Mutating a nanobody against a PqqD family protein

The target is a PqqD family protein from Microbacterium esteraromaticum.

Target sequence: MSDTLHPHPLCGVFDDGAELYVARLPDGPILALDEVSALIWRSAAYGSRADVVARVVEATGEAPEAVRPYIDAFLDDLVSRGLLVVTPGV

Starting nanobody, numbered sequentially along the chain: QVQLVESGGGLVQPGGRLRLSCAASGFPSSLYYMQWYRQSPGTERELVAAISSLNGSTDYGDSVKGRFTISRDNAKTTVYLEMNSLKPEDTATYYCSARAFGQRYWGRGTQVTVSS

Predicted starting complex, target first:
Amino acid sequence: MSDTLHPHPLCGVFDDGAELYVARLPDGPILALDEVSALIWRSAAYGSRADVVARVVEATGEAPEAVRPYIDAFLDDLVSRGLLVVTPGV
Amino acid sequence: QVQLVESGGGLVQPGGRLRLSCAASGFPSSLYYMQWYRQSPGTERELVAAISSLNGSTDYGDSVKGRFTISRDNAKTTVYLEMNSLKPEDTATYYCSARAFGQRYWGRGTQVTVSS
Repeated sequence: MSDTLHPHPLCGVFDDGAELYVARLPDGPILALDEVSALIWRSAAYGSRADVVARVVEATGEAPEAVRPYIDAFLDDLVSRGLLVVTPGV
Repeated sequence: QVQLVESGGGLVQPGGRLRLSCAASGFPSSLYYMQWYRQSPGTERELVAAISSLNGSTDYGDSVKGRFTISRDNAKTTVYLEMNSLKPEDTATYYCSARAFGQRYWGRGTQVTVSS
């Protein structure tokens, strides 16, 4: 099984479907996510990186190799900010 | 190198029309929420129009709704703003903006002046 991602327990999320804001509580800066970035966040909820790539490819029609480096870089950034957590696969 | 380059601004009479272009390069612009903003001296930048990277849906500021149309080319590297029924109040510097991945890029702007 592949590694999966999920929101950090201390991540505050405001998502009404139109606007998505996330922050590492209590003092982390608010990150506004929209469009593809919001899709990446929502797809990363208990999914693998491959799952996220597949969802973005489906939504945008782009080739997987064209988008994967940007998705991976963004997911790495979200983990480094303490917004996402990686759960190792078995 | 990330670039957003606006063009098509100019001087036009009230009731006239202009078409602005925003050429994007150096990033995967097809994944970005593309927007037009404008700013007059002494005011804050205001949203004029936006086009979704996911489904192509559009949004407009109240003052331009029905007069302006945002669109993008098939390759999704150029975004257009078609401006009709121009008014003196539309006089501003128009900026292209791209937002995704927690980042926002701005162009340098193009001047639109609507005057008799």

Every structure and binding outcome here is a computed prediction, not a measurement.

The first mutant puts S53Y, L54N and F101M into the starting nanobody, the initial parent. In the binder's CDR2, S53 hydrogen bonds to target E35, and L54 rests against E35 and V36. In CDR3, F101 contacts target V36, I40 and F74 and has a backbone hydrogen bond with S37. Following these mutations, the binder is predicted to bind more weakly. No reliable pose emerges, so the loss cannot be traced to one change.

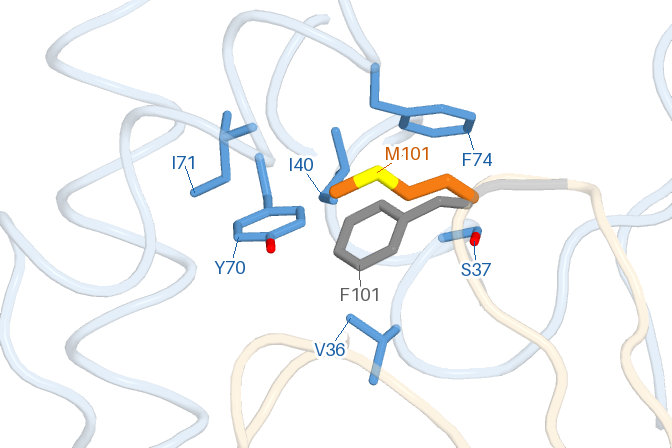
F101M beside target V36, I40, Y70 and F74, with the old side chain in gray, the new one in orange and target residues in blue. In every panel, a dashed line is a polar contact in that particular model; a bond that most other predictions lack is treated as absent in the text.

Y33L and S53F change two binder residues that meet target E35, the tyrosine by packing and the serine by hydrogen bonding. Predicted affinity decreases sharply relative to the parent. The binding geometry is uncertain, but a phenyl ring may be too bulky where CDR2 approaches E35.

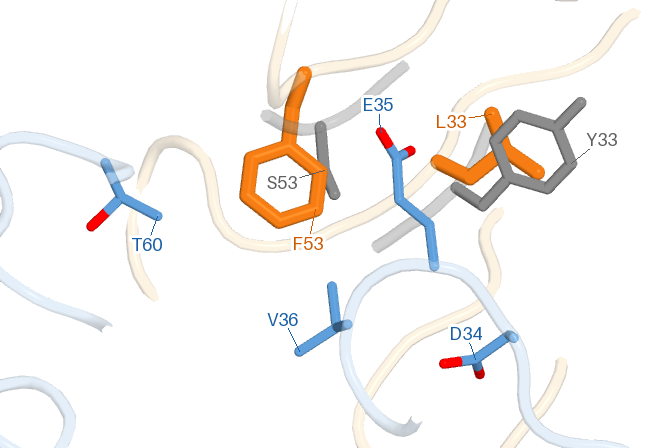
S53F and Y33L near target D34, E35 and V36.

Next come S52R, S53I and F101L. Both binder serines hydrogen bond to target E35, while F101 lies against target V36, I40 and F74. The predicted effect is that binding gets weaker. With no dependable pose, crowding near E35 and loss of the aromatic ring are both plausible causes.

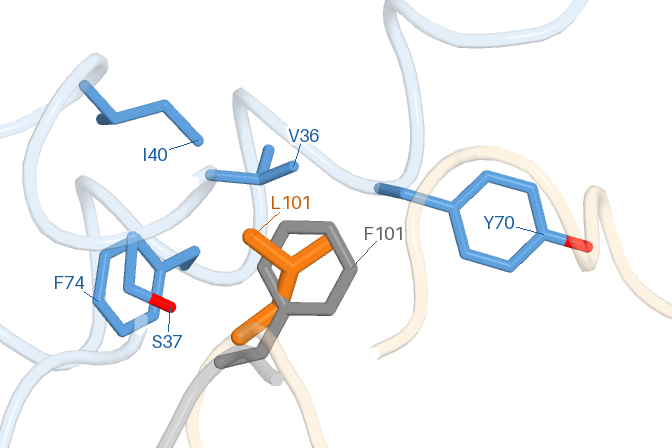
F101L among target V36, I40, Y70 and F74.

Y33F removes the hydroxyl from a binder ring that leans on target E35, and G102S adds a side chain where glycine only grazes target L31 and S37. Predicted affinity is essentially unaltered, so the parent stays. F33 still meets E35 and S102 now packs against target L31, suggesting that the tyrosine hydroxyl is dispensable and the serine's contact modest.

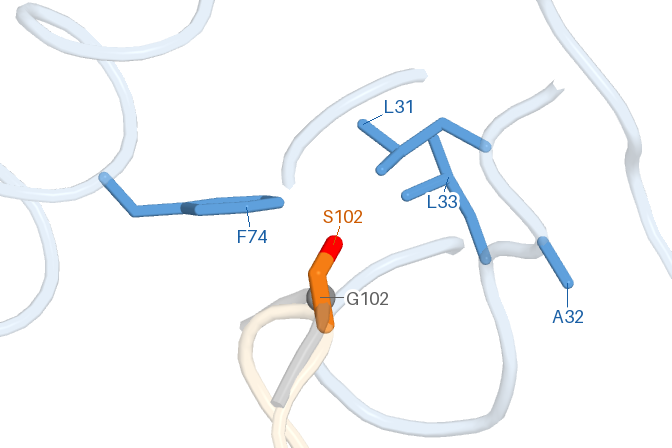
G102S beside target L31, A32, L33 and F74.

L31M changes a CDR1 leucine that contacts target T60 and V67, while S52N and S53M replace the serines bonded to target E35. The binder bearing all three is predicted to fall far short of the parent. It has no trustworthy pose, though a large residue at binder position 53 is again a suspect.

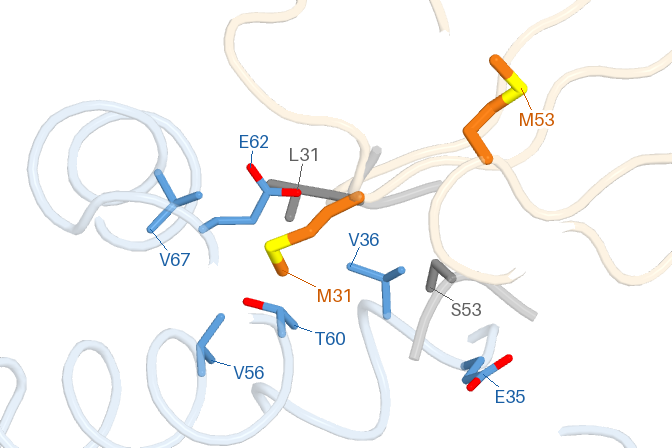
L31M and S53M with target E35, V36, T60 and V67.

Another mutant combines Y32L, Y33S and S53A. Binder Y32 has no consistent target contact, Y33 leans on target E35, and S53 bonds to E35 through both side chain and backbone. In the prediction, these mutations help binding, and the mutant becomes the parent. A53 keeps the backbone bond, S33 only brushes target D34 and E35, and L32 stays out of contact. Elsewhere, binder F27 gains packing against target Y70, and binder R99 against D34. Smaller side chains may let the loops settle closer, although no single mutation can take the credit.

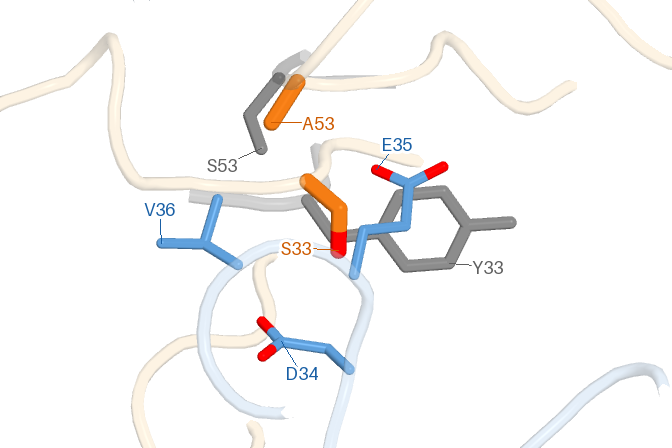
S53A and Y33S near target D34, E35 and V36.

S52T alters a binder serine that hydrogen bonds to target E35, and G102L replaces the glycine skimming target L31, A32 and S37. Following this pair, the binder is expected to bind more strongly, and both are carried forward. T52 packs against E35, while L102 reaches target L31, F74 and R81. Binder S30 adds contact with target T60, and binder L54 gains contact with L39 and a backbone bond to E35, though F101 loses its bond to target S37. Leucine plausibly fills a surface that the earlier serine was too small to cover, but T52 may contribute too.

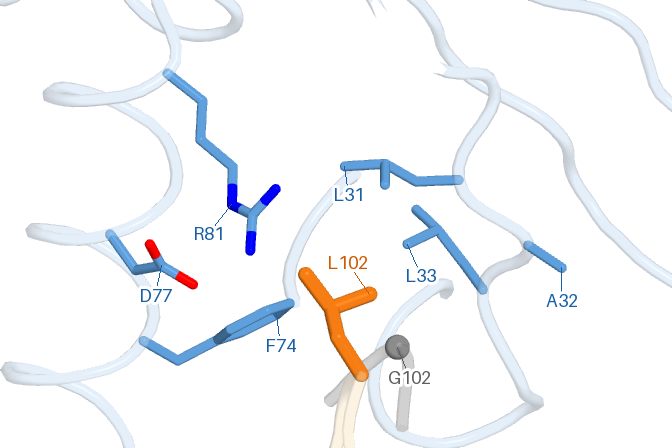
G102L beside target L31, F74, D77 and R81.

S30P and F101P put proline into two loops. Binder S30 touches target T60 and hydrogen bonds to E62, and F101 now sits against target V36, I40, Y70 and F74. Computed affinity falls steeply from that of the parent, and the mutant cannot be placed reliably. Proline offers neither a hydroxyl nor an aromatic ring, and it may also distort the loops.

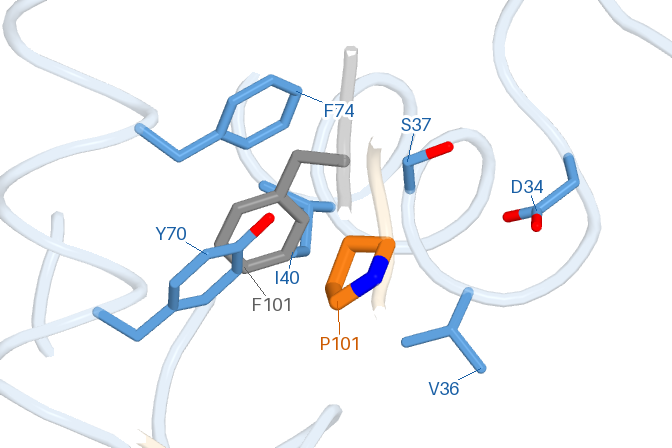
F101P among target V36, I40, Y70 and F74.

F27R, P28S and L31P all fall in CDR1, where F27 and P28 lie against target Y70 and binder L31 contacts target V36 and V67. The predicted effect is much weaker binding. No clear pose results, but the loop probably loses nonpolar packing, and moving a proline could change its shape.

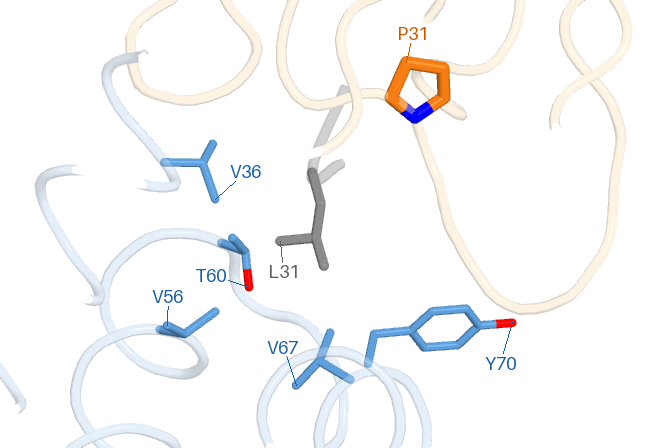
Binder L31P, overlaid on the parent's pose, near target V36, V67 and Y70.

The next mutant carries S33G, R99H and L102E. In the parent, S33 hydrogen bonds to target D34, and R99 forms a salt bridge with target E19, bonds to the backbone of A32 and touches D34. Binder L102 covers target L31, F74 and R81. Predicted affinity is severely compromised, and the pose is unresolved. Histidine may lack the reach and charge of arginine, and glutamate may suit a largely nonpolar patch poorly despite the nearby R81.

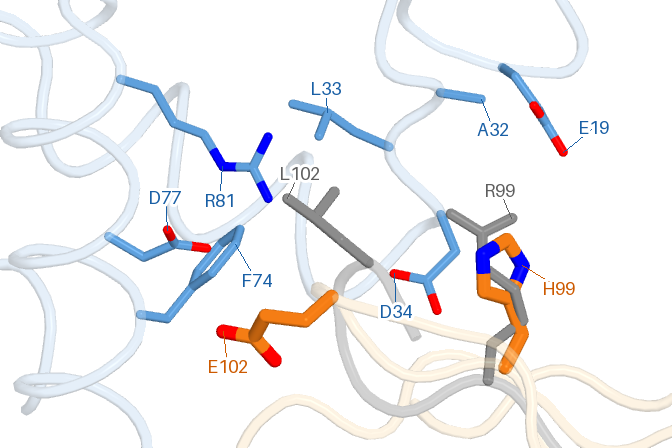
R99H and L102E, overlaid on the parent's pose, with target E19, D34, F74 and R81.

P28F enlarges the binder proline resting on target Y70, and L31D puts an acid in place of the leucine against target V36 and V67. This binder is predicted to underperform the parent by a wide margin. There is no firm pose to inspect, but burying a charge between two valines would probably be costly.

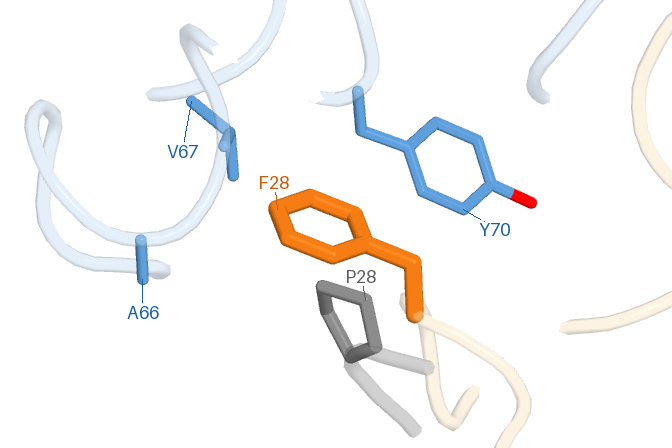
P28F beside target A66, V67 and Y70.

M34L in CDR1 and N55R in CDR2 change residues that make no regular contact with the target. As modelled, the pair helps binding, and this mutant becomes the parent. R55 packs against target E35 and forms a backbone hydrogen bond with it, while binder L34 remains off the interface. A long, positive side chain near an acidic residue is a reasonable explanation, although no salt bridge appears and L34 could act indirectly.

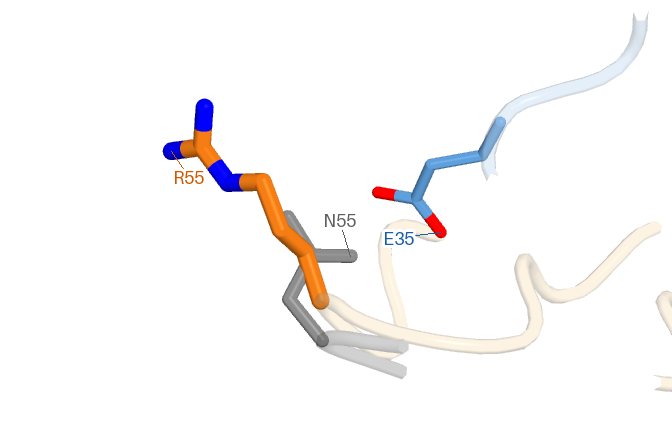
N55R next to target E35.

S30V and L31W change neighbors in CDR1: the serine that touches target T60 and bonds to E62, and the leucine against target V36 and V67. Following these mutations, the binder is predicted to bind far more weakly. W31 reaches target V36, V56, T60, V67 and I71, but V30 touches E62 without a hydrogen bond, and binder L54 loses target L39 and A59. The tryptophan may wedge CDR2 away, so wider contact at one position need not mean a better fit.

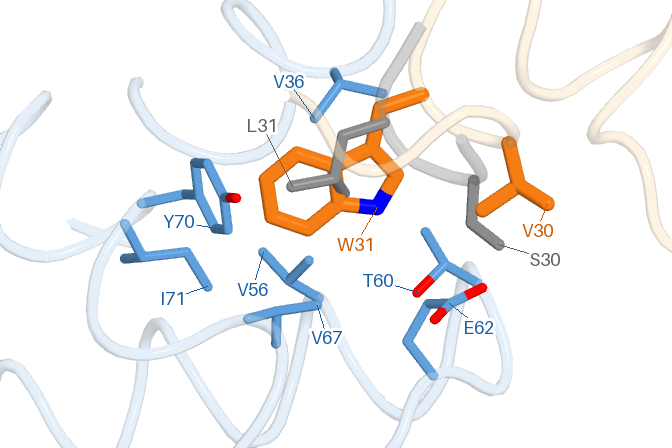
L31W and S30V with target V36, V56, T60, E62 and V67.

R55H replaces the binder arginine on target E35, and F101L replaces the ring that contacts target I40, Y70 and F74 in this parent. Modelled affinity decreases greatly. The complex is too uncertain to read, but leucine may be a poor substitute between two target aromatics, and histidine may fit less well along E35.

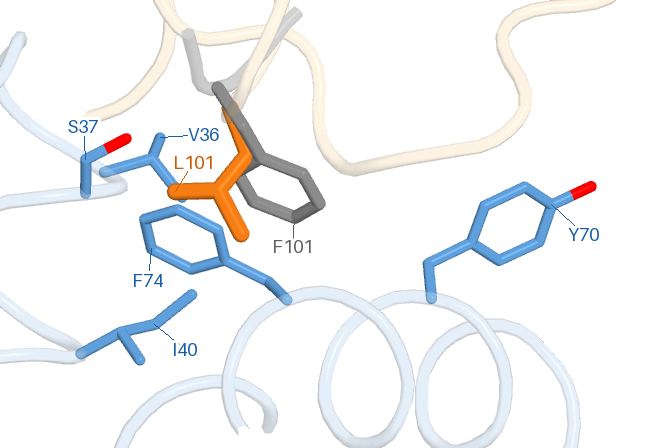
F101L, overlaid on the parent's pose, among target I40, Y70 and F74.

S30R, R55N and F101M alter three binder sites: the serine at target T60 and E62, the arginine at E35, and the phenylalanine at I40, Y70 and F74. The expected effect is that binding gets much weaker. Polar contacts remain plentiful, as R30 bonds to the backbone of T60 and, through its own backbone, to E62. N55 bonds to E35, and binder R99 regains a salt bridge with target E19. However, M101 misses I40, binder L31 loses target V36, and binder L54 loses target A59. The polar contacts apparently cannot make up for the lost nonpolar packing.

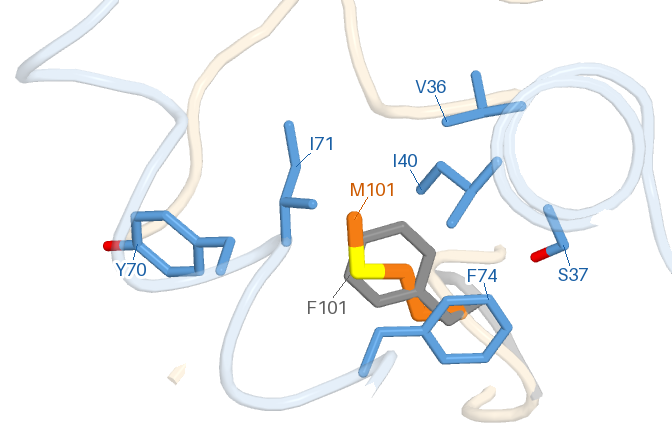
F101M beside target I40, Y70, I71 and F74.

T52K swaps out a binder threonine that now hydrogen bonds to target E35, and F101S removes the ring from target I40, Y70 and F74. Computed affinity is heavily compromised. K52 touches E35 without a hydrogen bond or salt bridge, and S101 keeps only F74. Binder L31 gains target T60, but binder S30, L54 and R55 lose packing against T60, A59 and E35 respectively. Serine probably leaves the hydrophobic patch underfilled, and an opposite charge near E35 does not rescue it.

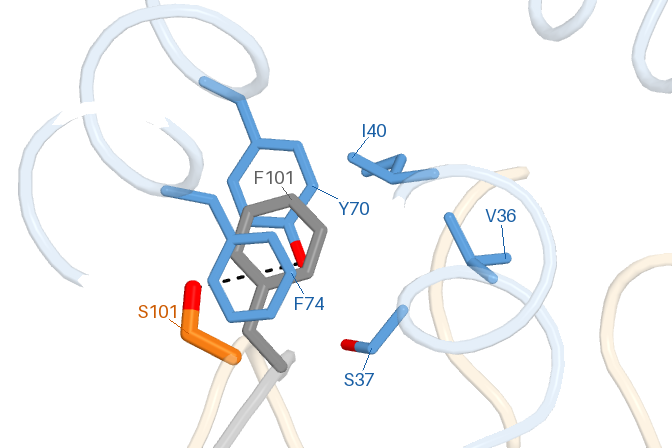
F101S among target V36, I40, Y70 and F74.

R55D reverses the charge of the binder residue lying against target E35, and comes with F101L at the site facing target I40, Y70 and F74. The resulting binder is predicted to do far worse than the parent and has no settled pose. Repulsion from E35 is plausible, but the other mutants containing F101L also lost ground, so the aspartate's share is unknown.

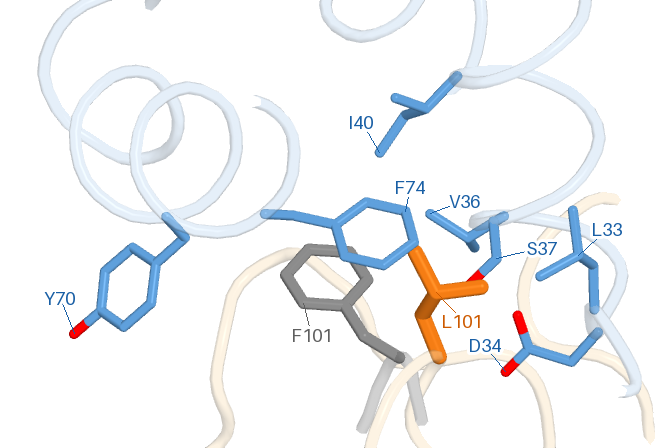
F101L, overlaid on the parent's pose, near target V36, I40, Y70 and F74.

L54W enlarges a binder leucine that contacts target E35, V36, L39 and A59, while L102V shortens the one on target L31, F74 and R81. In the prediction, the pair hurts binding badly. No convincing pose shows why, though tryptophan may overfill its site and valine may not reach far enough.

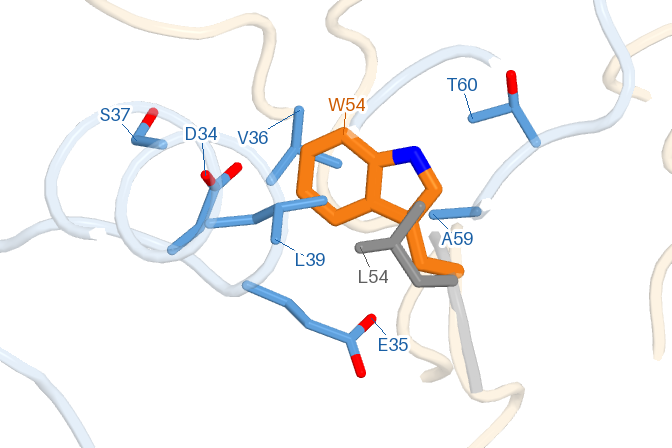
L54W, overlaid on the parent's pose, with target E35, V36, L39 and A59.

The best design overall carries Y32L, Y33S, M34L, S52T, S53A, N55R and G102L. It is predicted to bind far better than the starting nanobody, and its interface is modelled with confidence.

Final sequence: QVQLVESGGGLVQPGGRLRLSCAASGFPSSLLSLQWYRQSPGTERELVAAITALRGSTDYGDSVKGRFTISRDNAKTTVYLEMNSLKPEDTATYYCSARAFLQRYWGRGTQVTVSS

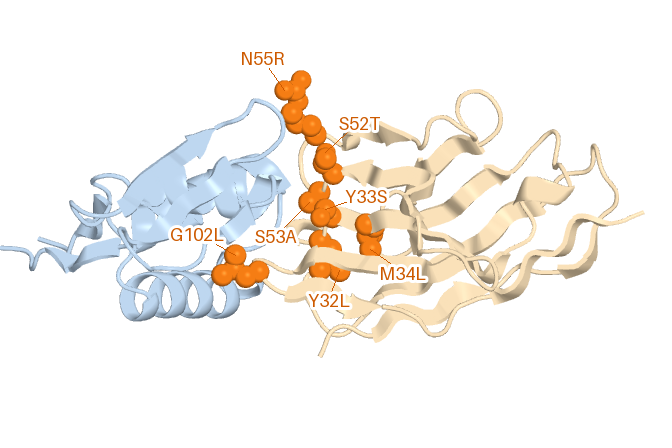
The final complex, with the target in pale blue, the binder in pale orange and side chains that differ from the start as orange spheres.

Against this target, the predictions favor well-fitted nonpolar side chains in all three loops. In CDR3, that means phenylalanine at 101 against target I40, Y70 and F74, and leucine at 102 against target L31, F74 and R81. In CDR1, F27 and P28 cover target Y70, and leucine at 31 meets target V36 and V67. In CDR2, leucine at 54 sits against target V36, L39 and A59.

They also favor specific partners for the target's acidic residues. Target E35 is held by a small hydroxyl side chain at binder position 52 and by backbone hydrogen bonds from 53 through 55, with alanine at 53 and arginine at 55. Binder S30 bonds to target E62, and binder R99 lies along target D34 while bonding to the backbone of A32. A small residue suffices at binder position 33.

The predictions argue against replacing binder F101, adding bulk at 53, putting tryptophan at 31 or 54, introducing prolines at contact sites, or placing acids at 31, 55 or 102. Every mutant changes several residues at once, so these preferences are inferences, best supported at positions 53 and 101, where the pattern recurs across different substitutions.